What is the target? It is an ACT domain-containing protein from Bacteria, and the chain shown may be only one domain of it. ACT domains are small folds that often serve as regulatory modules, many of them sensing amino acids. Target sequence: MNKNILIVSIKHRNRTAGLFQKSLTKWGCLIKTRIGIHDAVLDKCSDRGLIILELVGKKQDALKMYSEIRKIKDLKVKLVSIS

What is set against it? An antibody Fv, made of a heavy and a light variable domain, written here with the prefixes H: and L: and numbered sequentially along each chain. Starting design: VH: QVQLVQSGAEVKKPGSSVKVSCKASGGGLYDYPVGWVRQAPGQGLEWVGSVMSSVGLFNYARKFQGRVTITADKSSNIAYMELTSLRFEDTAVYYCARGALQSLSPGISEFIDLLAVWGQGTTVTVSS VL: QSALTQPPSASGSPGQSVTISCTGTYNNEDYRLEVSWYQQHAGKVPKLMIFEDDERPSGVPDRFSGSKSGNTASLTVSGLQAEDEADYYCSSEGDGPLSYVFGGGTKLTVL

Predicted structure:
């Protein structure tokens, strides 16, 4: 059984948060695990981020989610399959 | 590895229709985006349309809307492109293409979006 | 986006580098569009050389590289070899889902 994982690199987190958060809400039922990682430096959170989304459900829904999220500005998105 | 094999060359008269098939082996079509691209003699690549059958999503280039229908059949693992009301300008090689999985290491793959794996092409000639 | 513009031809000598441009509209306020590059030898099917602006599929030599800055994407072929003589097409997303646009193509000649 394949595991589908979205890896999302965020370049300007403060500017993209609205569209990205809307997408995560829309696809919330597909997301089993969400892990967020920041480049925290001193007393500030970095404007860059890394998010790992472990997905459940059908492969075609993961592909549809991937195709929508990858269009959001300042995101780099990979869809990885682990078997 | 996914391989796409298309139906053979067709010679058609103006006003008729053509239906080109694209069969996959080593992977599916129904659950993946499948695109169709044509190339007229001496010309560049031109997108015709795409479908992702499992989610009911499709799109056609504006110049082909009303004349093209793209489908895929899950059980046969075949995609089709049908173009009607053929004109001399429709003479071209028609390609099907699909996204691919690229191995990063054993058991780990990344998805490459649409138009990664191509069929061999089907020559459609419209002549009177 | 609606149109991608490529130069109709490019040339270089063996061992040199050649850069092919692809001008389009890749950014707006909310979205960024990605560019792919295809190589097509005469009489052959197109082959994906670059996807997601700068990624190479497995089996494509690292002398092929992609970049994008503003509204210009670039394919660079370094260490030019005779077999690199081909037509090169850029592609990006068009209007709506699963929609694609191709550039007009660039004929690369190896002198």
């Amino acid at each position: 059984m394949n595991k589908n994982i979205l890896i999302v690199s965020i370049k300007h987190r403060n500017r993209t948060a609205g569209l990205f958060q809307k997408s995560l809400t829309k696809w919330g039922c597909l997301i089993k695990t969400r892990i967020g990682i920041h480049d925290a430096v001193l007393d500030k959170c970095s404007d860059r981020g890394l998010i790992i989304l472990e997905l459940v459900g059908k492969k075609q829904d993961a592909l549809k989610m991937y195709s929508e999220i990858r269009k959001i500005k300042d995101l780099k998105v990979k869809l990885v399959s682990i078997s | 590895q996914v391989q796409l094999v298309q139906s053979g060359a067709e010679v058609k008269k103006p006003g008729s229709s053509v239906k080109v098939s694209c069969k996959a082996s080593g992977g599916g079509l129904y659950d993946y985006p499948v695109g169709w691209v044509r190339q007229a003699p001496g010309q560049g690549l031109e997108w015709v349309g795409s479908v992702m059958s499992s989610v009911g999503l499709f799109n056609y280039a504006r110049k082909f809307q009303g004349r093209v229908t793209i489908t895929a059949d899950k059980s046969s693992n075949i995609a089709y492109m049908e173009l009607t009301s053929l004109r001399f300008e429709d003479t071209a090689v028609y390609y099907c293409a699909r996204g691919a999985l690229q191995s990063l290491s054993p058991g780990i793959s990344e998805f490459i979006d649409l138009l990664a794996v191509w069929g061999q092409g089907t020559t459609v000639t419209v002549s009177s | 986006q609606s149109a991608l513009t490529q130069p109709p031809s490019a040339s270089g000598s063996p061992g040199q580098s050649v850069t092919i441009s692809c001008t389009g509209t890749y950014n707006n306020e909310d979205y960024r569009l990605e560019v792919s590059w295809y190589q097509q030898h005469a009489g052959k099917v197109p082959k994906l050389m670059i996807f997601e602006d700068d990624e190479r599929p497995s089996g494509v030599p690292d002398r092929f590289s992609g970049s994008k800055s503003g509204n210009t994407a670039s394919l660079t072929v370094s260490g030019l070899q005779a077999e690199d003589e081909a037509d090169y097409y850029c592609s990006s997303e068009g209007d709506g889902p699963l929609s694609y646009v191709f550039g007009g193509g660039t004929k690369l000649t190896v002198l």

Where does the antibody sit? On one helix and a neighbouring strand of the target, with the loop between them. This surface is rich in lysine, with R70 adding more positive charge, but it also has nonpolar patches at L63 and L79. In the starting design, acidic residues such as H:E110, L:E52 and L:E55 pair with the lysines, while H:F111 packs on L63, Y66 and L79.

How is each change judged? A model scores every mutation, so structures and binding effects alike are computed, never measured. Each step is compared with the best design so far.

What happens in CDR-H3 when a small polar residue loses its hydroxyl, as in H:S109A? The mutation is predicted to be harmless, neither helping nor hurting, and it is not carried forward. H:S109 meets the target's S81 through a backbone-to-backbone hydrogen bond, and alanine keeps that bond. The side chain is probably of little importance here.

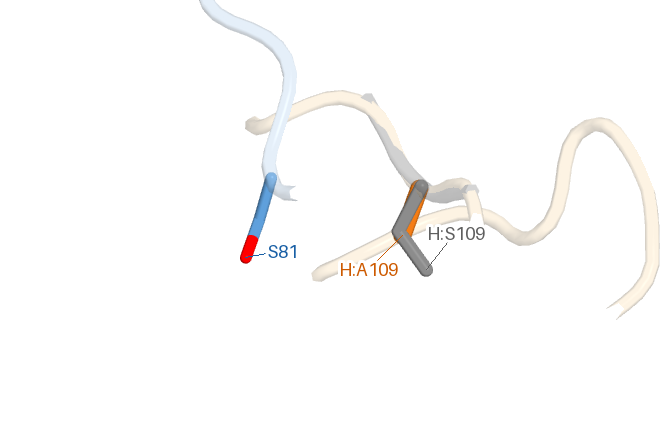
H:S109A, with the old side chain in gray, the new one in orange and the target's S81 in blue. Here and below, any dashes link polar atoms that lie close in one sampled model; the text follows the consensus of the predictions, so the two can differ.

What if a leucine in CDR-H3 becomes a much larger aromatic, H:L101W? The modelled interaction gets stronger, and the mutation joins the best design so far. H:L101 has no steady contact with the target, whereas H:W101 packs on K59, L63, L79 and S81. The pose also shifts, and some CDR-H2 contacts with Q60 are lost. The likely gain is the broad nonpolar surface that tryptophan lays on this patch.

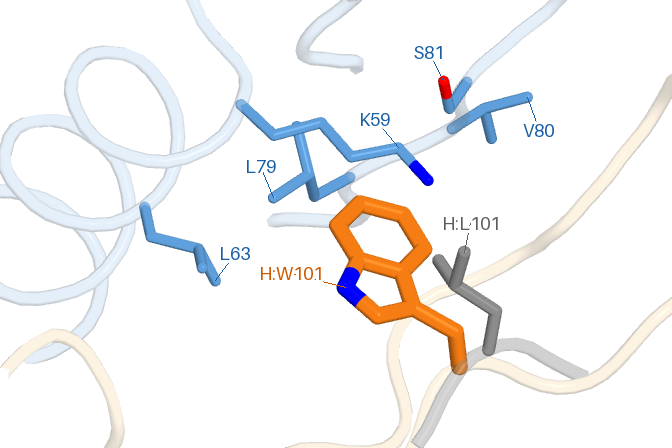
H:L101W beside the target's K59, L63, L79, V80 and S81.

In CDR-L1, what does exchanging a positive residue for a neutral polar one do, as in L:R32Q? Predicted binding is stronger, and L:Q32 is kept. The arginine packs on K73, a residue of like charge. The glutamine side chain instead hydrogen-bonds to the backbone of R70, I72 and L75, and the residue also pairs backbone to backbone with K71. Removing a positive charge from a positive surface probably helps.

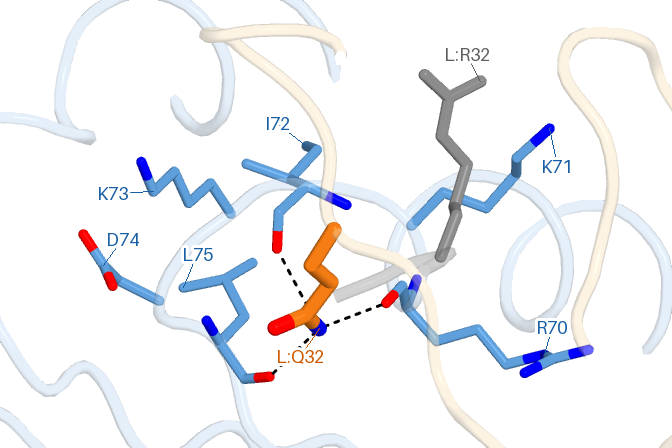
L:R32Q near the target's R70, K71, I72, K73, D74 and L75, with the old binder laid onto the new pose.

Can an aromatic replace the acid at the tip of CDR-H1, H:D31Y? It underperforms in silico, so H:D31 stays. Both residues pack on the target's Q60, and no other contact is seen to change. The contacts therefore do not explain the loss.

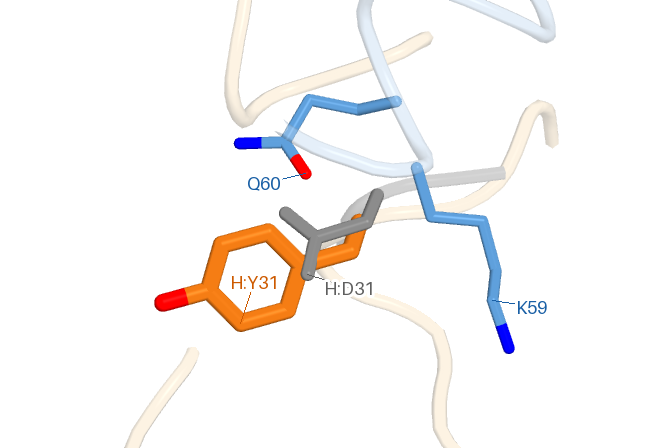
H:D31Y with the target's K59 and Q60.

If glutamine works at light-chain position 32, would its acidic counterpart, L:Q32E? This mutation is predicted to weaken binding, and L:Q32 remains. The glutamine's hydrogen bonds to the target backbone disappear, and the new glutamate forms a salt bridge with K11 instead. The pose shifts, and H:S54 and H:V55 lose their packing on Q60. A full negative charge seems to be drawn to a lysine elsewhere, at the expense of the original fit.

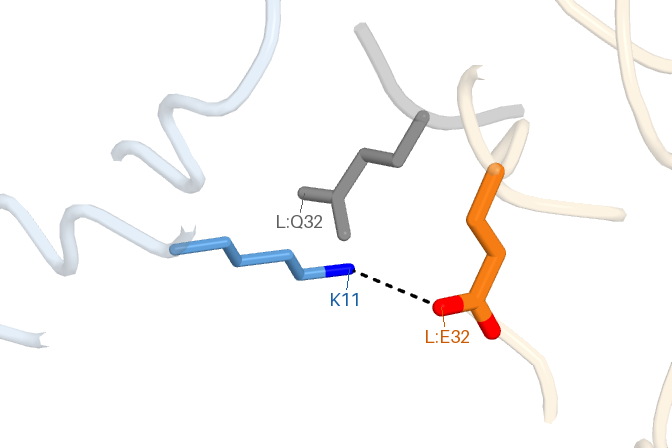
L:Q32E and the target's K11, with the old binder laid onto the new pose.

Two places earlier in CDR-L1, what does a bulky aromatic do in place of an acid, L:D30F? Predicted binding is essentially unchanged, and the best design so far stands. L:D30 packs on L19 and shares a backbone-to-backbone hydrogen bond with K73; phenylalanine does both as well. The backbone bond does not depend on side-chain identity, which may be why the swap is tolerated.

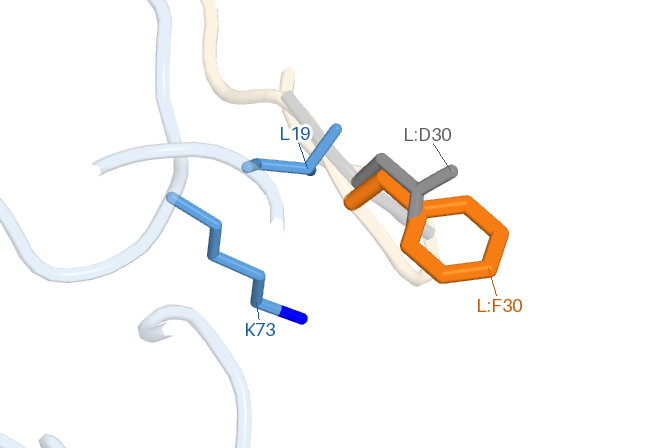
L:D30F with the target's L19 and K73.

Does an acid in CDR-L2 still serve when it is one carbon shorter, L:E52D? Predicted binding is weaker, and L:E52 is retained. The glutamate hydrogen-bonds to Y66 and forms a salt bridge with K78, while its backbone bonds to K76. Aspartate keeps the K78 and backbone links and adds a salt bridge with R70, but it loses Y66, and nearby L:E55 loses its salt bridge with K76. The charge is the same, so the shorter reach is the likely problem.

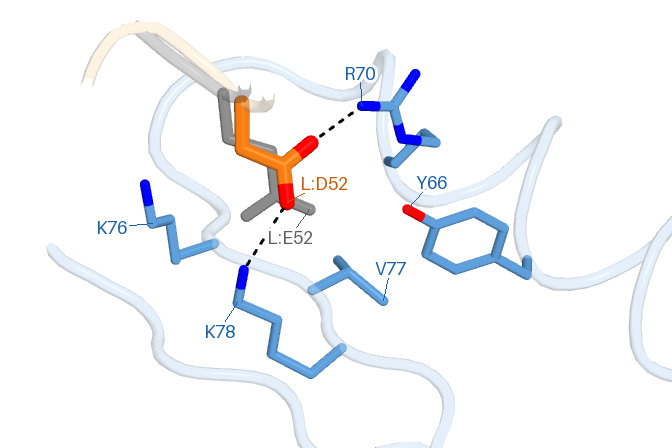
L:E52D among the target's Y66, R70, K76, V77 and K78.

How much does the CDR-H1 tyrosine matter, judging by H:Y32S? Its removal is predicted to be harmless, with no real change either way, and the tyrosine stays in the design. H:Y32 packs on K59 and L63; the small serine has no steady contact at all. That packing appears to be dispensable in this setting.

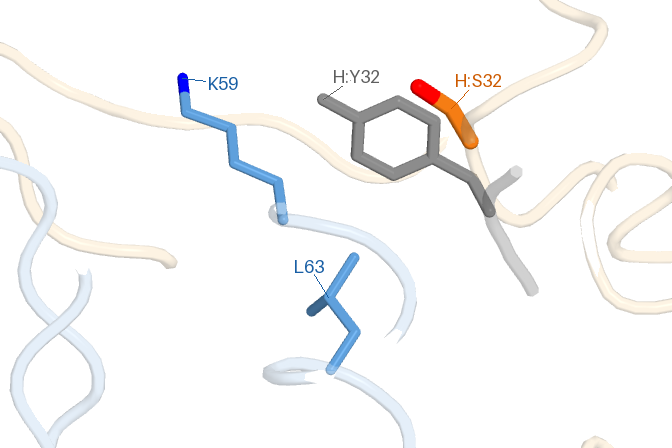
H:Y32S near the target's K59 and L63.

And an acid late in CDR-H3, when it becomes neutral in H:D113T? The modelled interaction holds level, so the mutation is not adopted. H:D113 forms a salt bridge with R70, and threonine makes no steady contact. Light-chain L:E34 also pairs with R70 at this point, which may soften the loss.

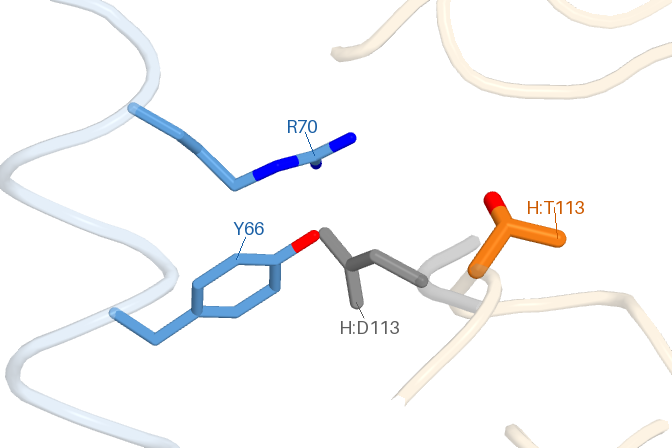
H:D113T with the target's Y66 and R70.

Does a different aromatic at light-chain position 30, L:D30Y, behave like phenylalanine? It does: predicted binding is again about the same, and L:D30 stays. The packing on L19 and the backbone bond to K73 persist. Neighbouring L:Y31 loses its packing on K71 and I72, yet the prediction hardly moves, so this position looks tolerant of size.

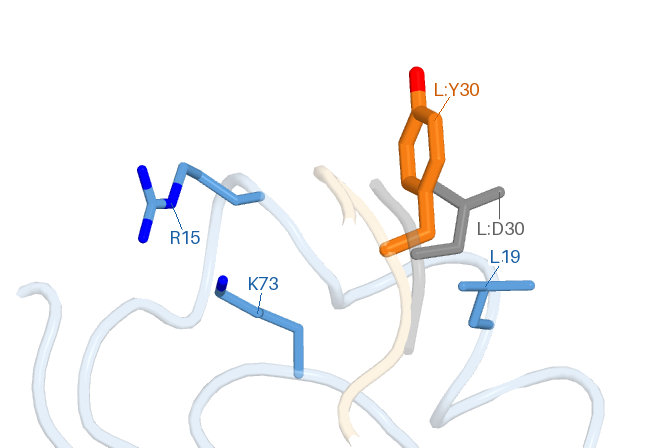
L:D30Y with the target's R15, L19 and K73.

What if light-chain position 32 takes a large nonpolar ring, L:Q32F? The mutation is predicted to be harmful, and L:Q32 is kept. The phenylalanine has no steady contact with the target, the pose shifts, and the packing of H:S54 and H:V55 on Q60 is lost. A nonpolar ring cannot replace the hydrogen bonds that glutamine's side chain makes to the target backbone.

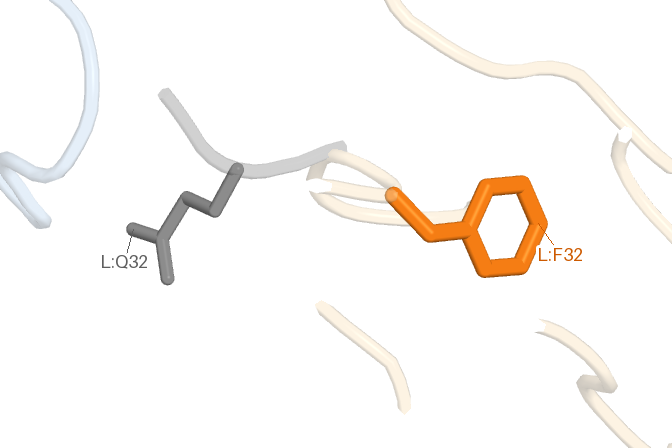
L:Q32F, where no target residue is close enough to be drawn, with the old binder laid onto the new pose.

Near the end of CDR-H3, can leucine be traded for an isomer of the same size, H:L114I? It underperforms in silico, and the leucine remains. H:L114 only grazes R70, and isoleucine has no steady contact. Across the interface, L:Q32 loses its side-chain hydrogen bonds to the backbone of R70 and I72. The different branching may disturb local packing, but the contacts do not show how.

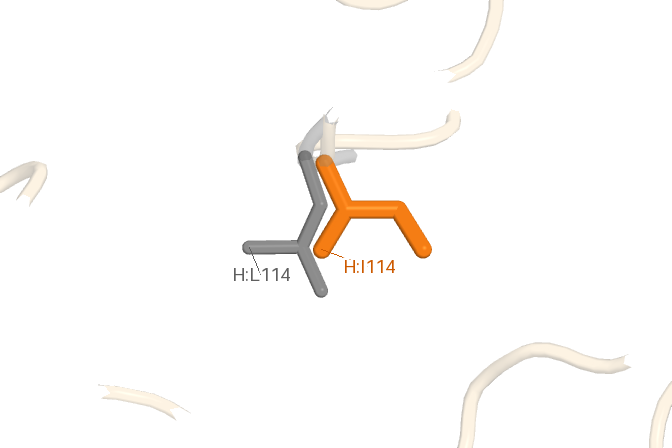
H:L114I, where no target residue is close enough to be drawn, with the old binder laid onto the new pose.

What follows from reversing a charge in CDR-L2, L:E55R? Predicted binding is weaker, and L:E55 stays. The glutamate forms salt bridges with K76 and K78; the arginine instead sits close to K78 with the same charge. The pose shifts, and the contacts with Q60 and L19 are lost. Repulsion between like charges is the probable cause.

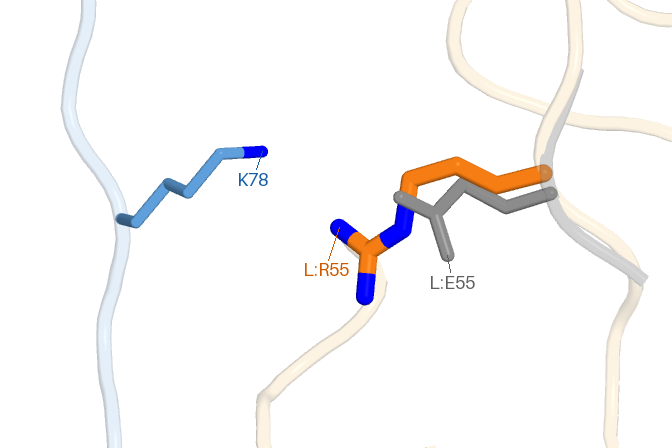
L:E55R facing the target's K78, with the old binder laid onto the new pose.

With so many lysines nearby, does another acid help in CDR-L1, as L:Y31D? This mutation is predicted to weaken binding, so L:Y31 is retained. The tyrosine packs on K71 and I72, while the aspartate merely brushes K11 and the pose shifts. The small, charged side chain probably cannot make up for the lost aromatic surface.

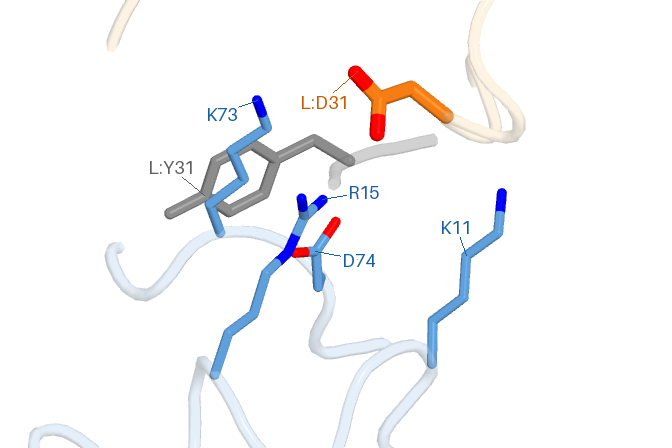
L:Y31D near the target's K11, R15, K73 and D74, with the old binder laid onto the new pose.

And what if an existing acid in CDR-L1 becomes nonpolar, L:E34I? It outperforms the best design so far in silico and is carried forward. L:E34 forms a salt bridge with R70; L:I34 packs on R70 instead. L:E52 now forms a salt bridge with R70, giving up the one with K78. A neighbouring acid thus meets the arginine's charge, which may leave position 34 free for nonpolar packing.

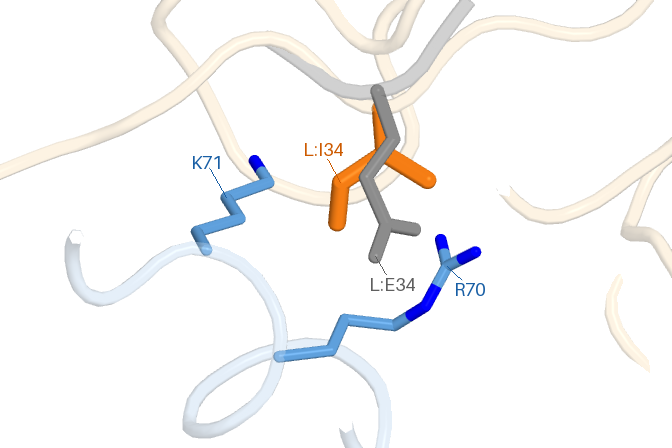
L:E34I with the target's R70 and K71.

Does light-chain position 30 need its negative charge, as tested by L:D30N? Apparently not: the mutation is predicted to be neutral, and it is not taken up. Asparagine keeps the packing on L19 and the backbone bond to K73, in line with the aromatic swaps there.

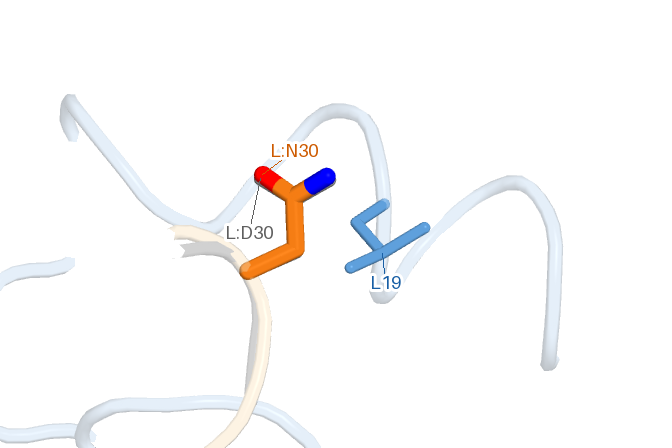
L:D30N beside the target's L19.

Does the proline in CDR-L3 matter, when L:P97A trims it? Predicted binding stays level, and the proline remains. Both residues make only slight contact with K71, so little is lost.

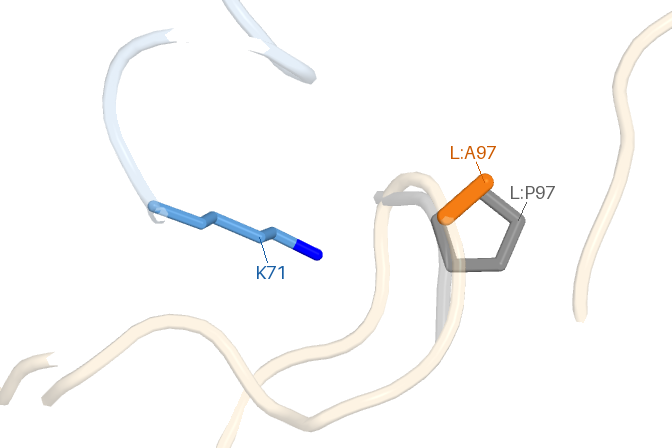
L:P97A with the target's K71.

Finally, what does one extra carbon do at the end of CDR-L1, L:V35I? It makes no meaningful difference to the prediction, and L:V35 stays. Neither residue has a steady contact with the target, and both are nonpolar.

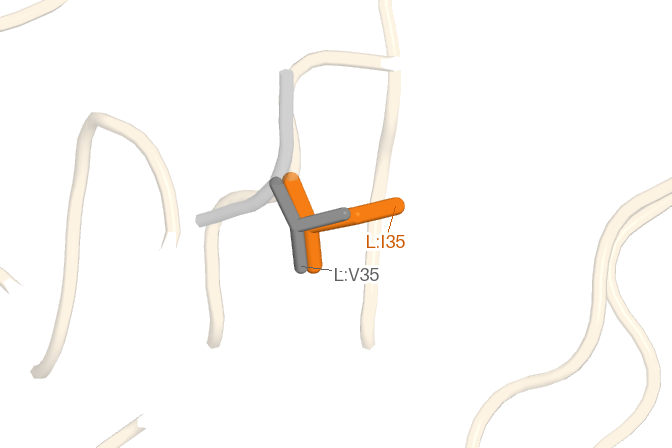
L:V35I, where no target residue is close enough to be drawn.

Which design is best overall? The one carrying H:L101W, L:R32Q and L:E34I, whose predicted binding is far stronger than that of the starting design. Final design: VH: QVQLVQSGAEVKKPGSSVKVSCKASGGGLYDYPVGWVRQAPGQGLEWVGSVMSSVGLFNYARKFQGRVTITADKSSNIAYMELTSLRFEDTAVYYCARGAWQSLSPGISEFIDLLAVWGQGTTVTVSS VL: QSALTQPPSASGSPGQSVTISCTGTYNNEDYQLIVSWYQQHAGKVPKLMIFEDDERPSGVPDRFSGSKSGNTASLTVSGLQAEDEADYYCSSEGDGPLSYVFGGGTKLTVL

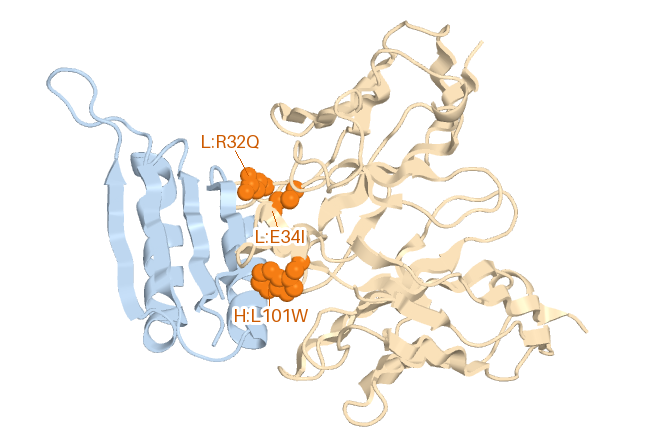
The whole final complex, with the target in pale blue, the binder in pale orange and the side chains that differ from the start as orange spheres.

What does this target want from a binder? The predictions favor a large aromatic at H:101, set against the nonpolar patch around L79. At L:32 they favor a neutral, polar glutamine that can bond to the target backbone; arginine, glutamate and phenylalanine all fare worse. At L:31 tyrosine is preferred to aspartate, and at L:34 isoleucine to glutamate.

Where does negative charge belong? At L:52 and L:55, facing R70 and the lysines. Length matters at L:52, where aspartate falls short, and a positive residue at L:55 is best avoided. H:E110 and L:E93 also form salt bridges, though neither was varied.

Is more acid always better? No. New acids at L:31 and L:32 weaken the prediction, and losing one at L:34 or H:113 does not.

Where is there freedom? L:30 accepts aspartate, asparagine, phenylalanine or tyrosine, and H:32, H:109 and H:113 each tolerate the one smaller or neutral residue tried. H:D31 and H:L114 are better left alone, for reasons the contacts do not make clear.